Substitutions in a minibinder for a MerR family regulator

The target is a MerR family transcriptional regulator from Pseudomonadota.

Target sequence: MKIGELSKRTGVSQRMLRYYEEFGLFRTERAANGYRIYDSSLINLVTHIKSLSSAGMKLDTIKVLLPCLRGEGSELKFVGCNEVKANLKAELDAVNLQLEELSESRNKVAKYLGELLPIEFN

Starting binder: NRVREAEDILAEYLIGNNISYEELERRFREVGFSEEELERVRIAYGLRGDAMERLMDEAIDEYERRVRAQ

This is the structural model for those sequences.
Amino acid sequence: MKIGELSKRTGVSQRMLRYYEEFGLFRTERAANGYRIYDSSLINLVTHIKSLSSAGMKLDTIKVLLPCLRGEGSELKFVGCNEVKANLKAELDAVNLQLEELSESRNKVAKYLGELLPIEFN
Amino acid sequence: NRVREAEDILAEYLIGNNISYEELERRFREVGFSEEELERVRIAYGLRGDAMERLMDEAIDEYERRVRAQ
């Protein structure tokens, strides 16, 4: 398939697909006529990259974790070696820290809303 | 050609560099992003994953359309 169909099937823009390939997350082959060939296995791989990215992982972390993925589609699981555990633990800690910061902001706004001074009239 | 520079800035941000919003804004402003395009970058910076990527991509698309029309 062509890059445009891969983009449509995965929901990843052609610009982002180019970044994924340039960074080495996947490779393409060339047809006899020189066009890039996008195999159907790339749909699953790009979908996995998108899923990991949607969890907030940067591409360098995704690159380390991709070789440890097993299965296809919704049945993806990581092989739980020490490196995978360390990376997923670090990502979880980062997400929890962001959640704590957002919770503090929510609490401050709620406090301001609940402590409004009455409107003064002449 | 400054479109390529904008794309390189985004690529650097996406691959795992911890670039502050202020540094990202400075670099996109230096490339020639309008205040509107910079506002899209600001909103995208506050998002994660797919939403961030899509908004950043849209900001570059808007910049590219604007500069190619000139």

Nothing here is measured in a lab: the structures and the effects on binding are all computed predictions.

Q: In a binder loop, R48 touches target A55, G56 and Q98. On helix 4, D50 rests against target K50 and S54, and I60 against target R15. True or false: R48P+D50E+I60V weakens binding.

A: True, predicted binding is far weaker, and the starting design remains the current lead. The mutant cannot be placed reliably on the target. Losing the arginine's hydrogen bonds may matter, but the three effects cannot be separated.

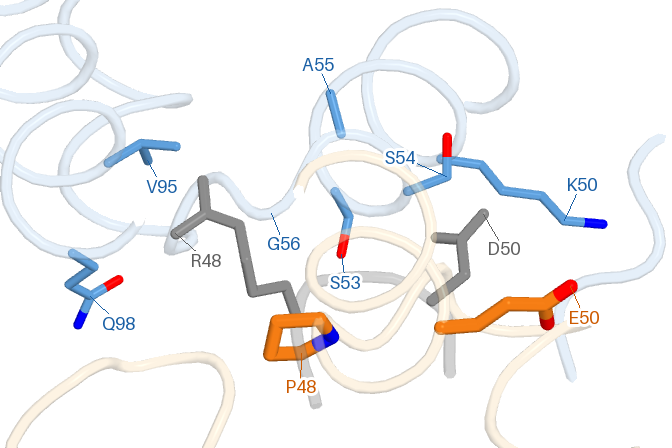
R48P+D50E near target K50, S54, G56 and Q98, with old side chains gray, new ones orange and target residues blue. The close-ups each come from a single predicted structure, whose polar contacts are dashed; the discussion ignores those that don't recur across predictions.

Q: Binder A11, on helix 1, sits against target Y19. What is the impact of A11L?

A: Predicted binding strength falls sharply, and no dependable complex emerges. Leucine may be hard to accommodate beside the tyrosine in this version of the binder.

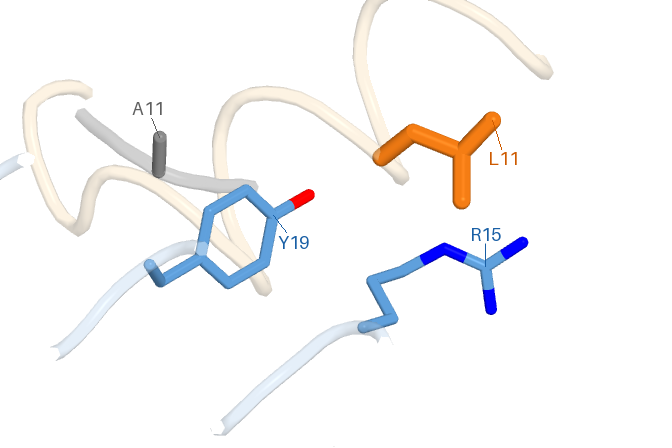
A11L overlaid on the earlier pose, with target R15 and Y19.

Q: Binder I15, on helix 1, touches target F23 and shares a backbone hydrogen bond with target D60. Suppose I15L is introduced. What happens?

A: Binding would probably weaken greatly. The bound arrangement becomes uncertain. Leucine is the same size as isoleucine but branches differently, so shape appears to matter here.

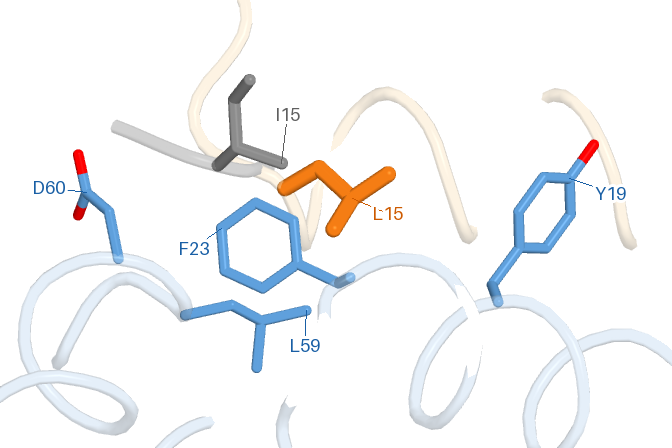
I15L among target Y19, F23, L59 and D60.

Q: Binder A51, on helix 4, has no lasting contact with the target. True or false: with A51S, the binder falls behind the current lead.

A: False, it is predicted to bind about as well, and the lead is unchanged. Serine makes no lasting contact either, which probably explains the tolerance.

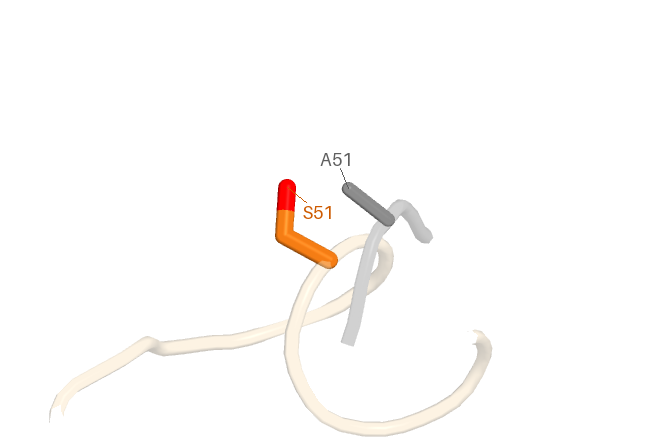
A51S, with no target residue near enough to draw.

Q: Binder G49, in the loop, only grazes target S53 and S54. How does G49T affect binding strength?

A: Computed binding drops steeply, leaving no trustworthy pose. Glycine permits backbone angles and tight spaces that threonine does not, and the loop may need that freedom.

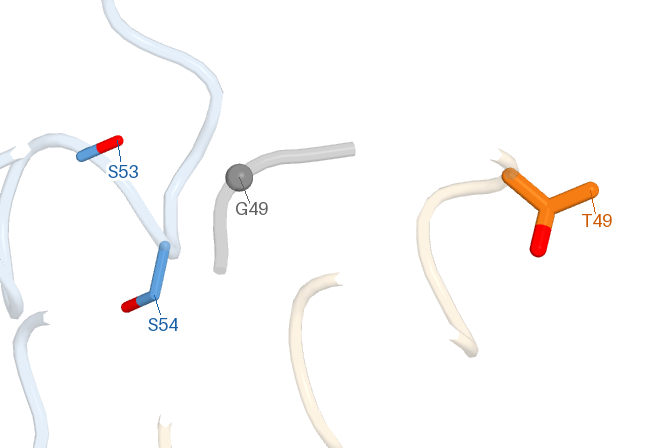
G49T overlaid on the earlier pose, beside target S53 and S54.

Q: Suppose binder A11, which leans on target Y19, receives the substitution A11K. What happens to binding?

A: It would likely improve, and this mutant becomes the current lead. Lysine keeps the Y19 contact and adds a salt bridge to target E22, although binder E7 loses a backbone hydrogen bond to Y19. The gain plausibly comes from a flexible chain that lies along the ring and carries a positive charge to the glutamate.

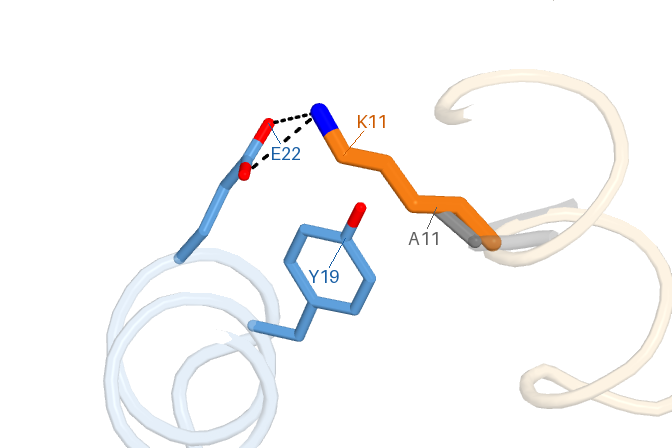
A11K with target Y19 and E22.

Q: Binder Y13, on helix 1, makes a backbone hydrogen bond to target K58. True or false: Y13Q binds less well than the current lead.

A: True, and by a wide predicted margin. No reliable pose is found. Glutamine has the same backbone atoms to offer, so that contact alone does not explain the loss.

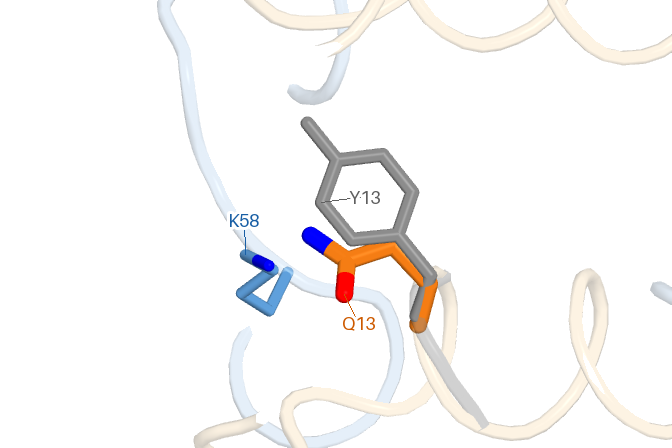
Y13Q beside target K58.

Q: Binder K11 engages target Y19 and E22, Y13 bonds to target K58, and I60 touches target R15. What is the impact of K11R+Y13I+I60V?

A: Modelled binding decreases severely, and the placement is uncertain. Both Y13 replacement and I60V appear in earlier losing mutants, but no single substitution can be blamed here.

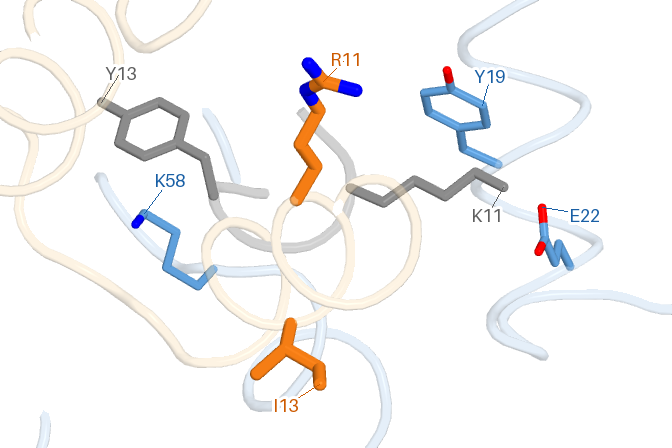
K11R+Y13I overlaid on the earlier pose, with target Y19, E22 and K58.

Q: Binder I60 lies against target R15. Suppose I60M is introduced. How does binding respond?

A: It is expected to improve, and I60M joins A11K in the current lead. Methionine touches the same arginine. Its unbranched chain may fit better there or suit the helix, though the contacts show no clear cause.

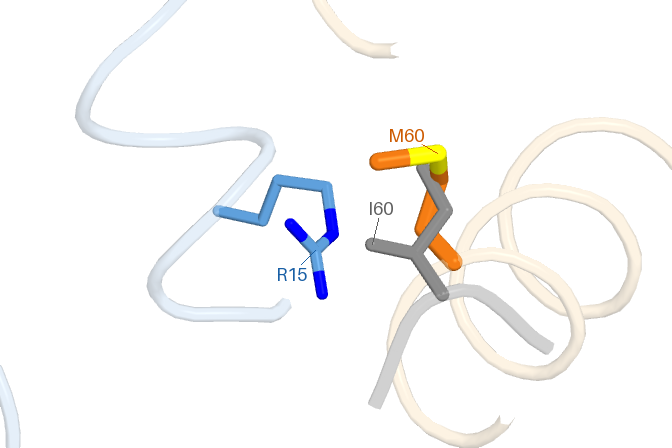
I60M next to target R15.

Q: Binder E53, on helix 4, touches target M16 and hydrogen bonds to target Y20 and S53. True or false: E53L weakens binding.

A: False, predicted binding improves, and E53L is carried forward. Leucine only brushes target M16 and S53. Elsewhere, binder R48 gains packing against target Q98 and binder D50 gains packing and a hydrogen bond with target S54, while binder L14 loses packing against target L59. The benefit may come from this resettling, or from placing a nonpolar group beside methionine.

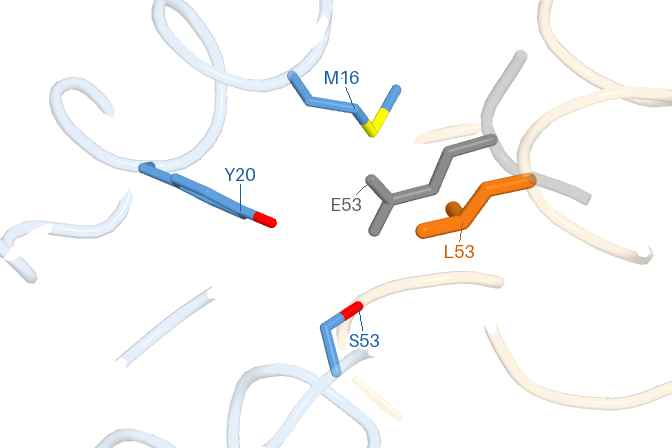
E53L with target M16, Y20 and S53.

Q: Binder K11 lies along target Y19 and pairs with target E22. What does K11L do to binding strength?

A: It decreases greatly in the prediction, with no well-defined complex. Leucine cannot form the salt bridge, and apparently nothing in this mutant compensates.

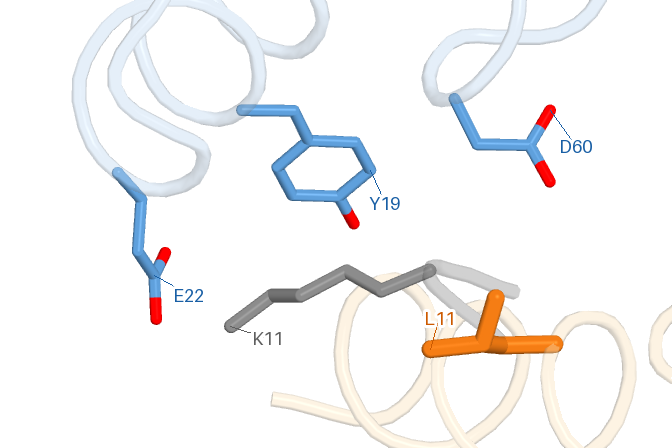
K11L overlaid on the earlier pose, with target Y19, E22 and D60.

Q: Binder D57, on helix 4, hydrogen bonds to target S13 and forms a salt bridge with target R15. Suppose D57A is made. What follows?

A: Binding would probably be much weaker. The mutant has no convincing pose, likely because alanine removes the carboxylate that serves both partners.

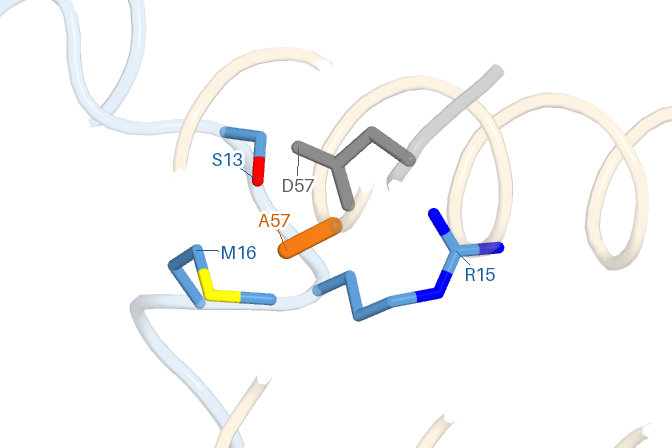
D57A overlaid on the earlier pose, with target S13, R15 and M16.

Q: Binder L10, on helix 1, contacts target Y19. True or false: with L10F, the binder no longer matches the current lead.

A: False, predicted binding is about equal, and L10 stays. Phenylalanine reaches target R15 and M16 as well as Y19, and binder L14 regains its packing with target L59. However, binder D50 loses a salt bridge to target K50, so the changes may cancel.

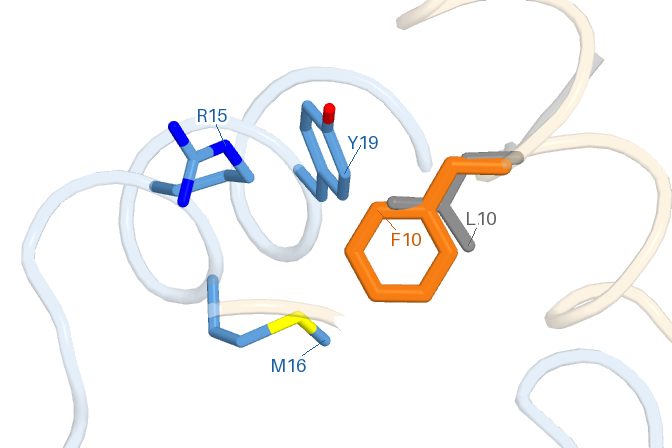
L10F with target R15, M16 and Y19.

Q: Binder K11 contacts target Y19 and E22, and D57 contacts target S13 and R15. Binder E35, on helix 3, has no regular target partner. What is the impact of K11L+E35P+D57E?

A: Predicted binding falls heavily, and the pose is unreliable. The lysine's charge is gone and proline could disturb helix 3, but their shares of the loss are unknown.

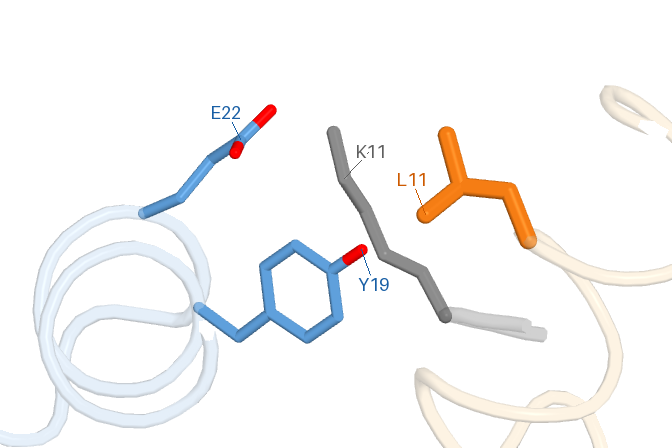
K11L from this mutant, overlaid on the earlier pose beside target Y19 and E22.

Q: Binder D50 pairs with target K50 and both touches and hydrogen bonds to target S54. What would happen with D50Q?

A: Binding would likely weaken a great deal. No clear bound arrangement remains. Glutamine is longer and neutral, suggesting that this spot prefers a short acidic side chain.

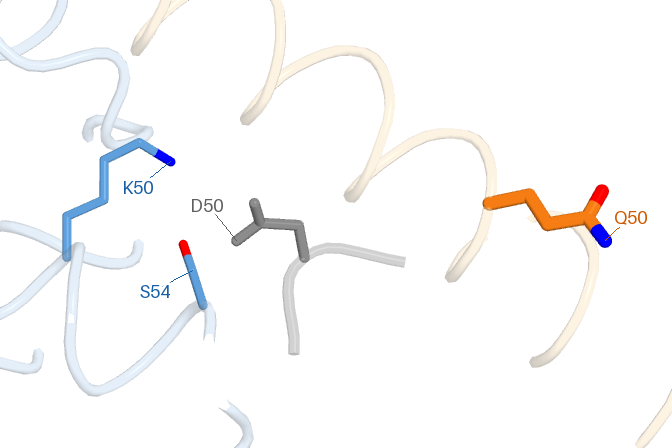
D50Q overlaid on the earlier pose, with target K50 and S54.

Q: Binder K11 still spans target Y19 and E22. True or false: K11V binds less well than the current lead.

A: True, computed binding is far poorer, with no secure placement. Valine lacks the charge and reach to pair with E22 and is less comfortable in helices, either of which could contribute.

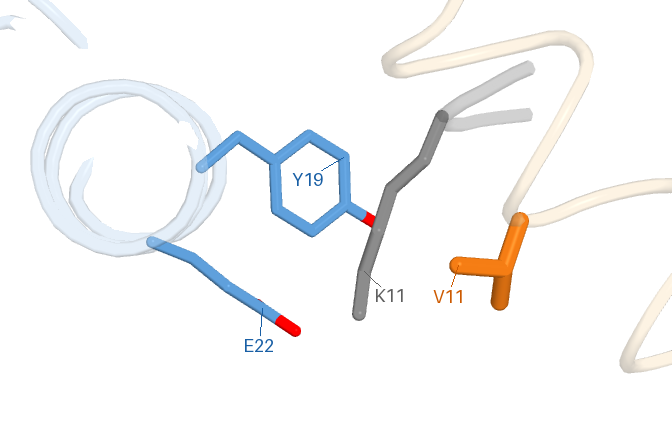
K11V overlaid on the earlier pose, with target Y19 and E22.

Q: Binder K11 contacts target Y19 and E22, and D57 contacts target S13 and R15. Binder M56, on helix 4, has no regular target partner. What is the impact of K11L+M56F+D57E?

A: Predicted binding strength increases, and all three substitutions enter the current lead. L11 rests against target Y19 and E22, E57 keeps the aspartate's partners, and F56 makes no lasting target contact. Binder E7 gains a salt bridge to target R15 and hydrogen bonds to target Y19. Binder Y13 loses its bond to target K58, and binder D50 its salt bridge to target K50.

K11L fares badly alone and with E35P+D57E, so context matters. Phenylalanine might adjust the binder's internal packing, but M56F is never tested alone and cannot take the credit.

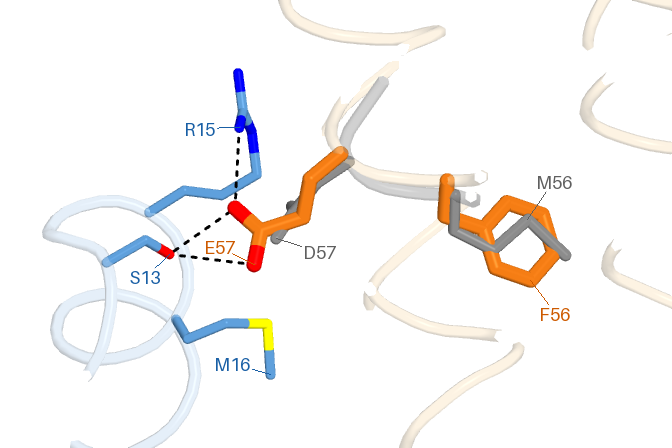
M56F+D57E with target S13, R15 and M16.

Q: Binder L10 rests on target Y19. Suppose L10M is introduced. What happens to binding?

A: Little change is predicted, and the current lead keeps leucine. Methionine touches target R15 as well as Y19. As with phenylalanine, covering the tyrosine seems sufficient.

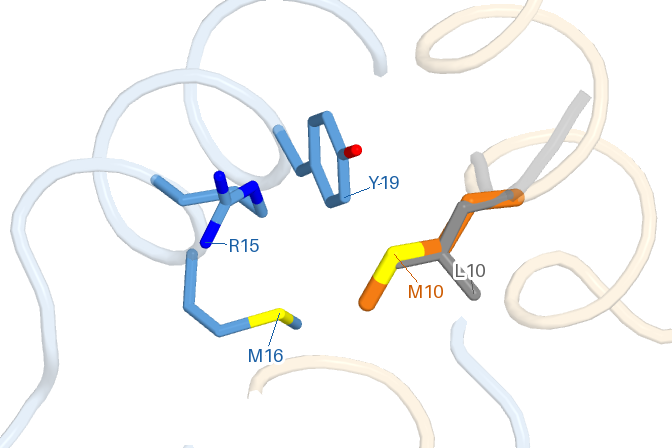
L10M with target R15, M16 and Y19.

Q: Binder E7, on helix 1, forms a salt bridge with target R15 and both touches and hydrogen bonds to target Y19. True or false: E7L weakens binding.

A: True, predicted binding is much weaker, so E7 stays. Leucine touches R15, but the polar bonds disappear. Binder L10 loses contact with target Y19, and binder L11 with target E22. Binder Y13 regains its bond to target K58 and binder D8 no longer sits near the like-charged E22, but these apparently cannot offset the loss. The glutamate probably helps position helix 1.

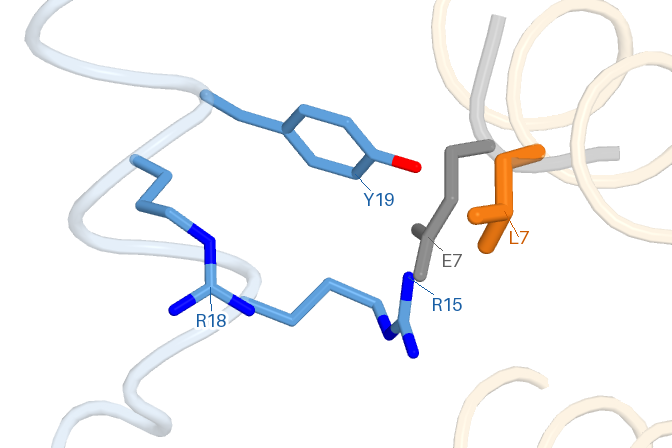
E7L with target R15, R18 and Y19.

The best design overall carries A11L+E53L+M56F+D57E+I60M relative to the start. Its predicted binding is far better than the starting binder's, and its interface is modelled with confidence.

Final binder: NRVREAEDILLEYLIGNNISYEELERRFREVGFSEEELERVRIAYGLRGDAMLRLFEEAMDEYERRVRAQ

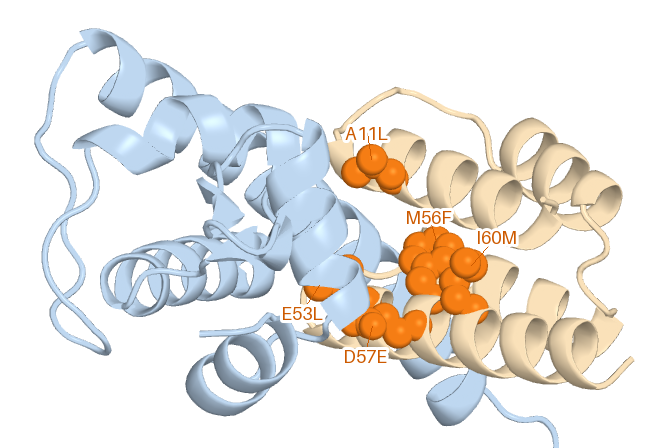
The final complex, with the target pale blue, the binder pale orange and side chains that differ from the start as orange spheres.

What does this target want from a binder? The predictions favor acidic side chains around target R15, supplied by binder E7, E57, D61 and E64, with methionine at position 60 lying against the arginine. They also favor a nonpolar face on helix 1, where binder L10, L11, L14 and I15 cover target M16, Y19, F23 and L59. Position 10 accepts leucine, phenylalanine or methionine, while position 15 prefers isoleucine to leucine. At position 11, lysine helps as a single substitution, whereas leucine succeeds only alongside M56F+D57E.

Around the binder's loop and helix 4, the predictions favor glycine at 49, aspartate at 50 beside target S54, and leucine at 53 beside target M16. Binder R48, never varied alone, reaches target G56, E91 and Q98. The changes to avoid are removing the acid at binder position 7, 50 or 57, putting threonine at 49 or valine at 11, and replacing Y13, whose apparent importance the contacts leave unexplained.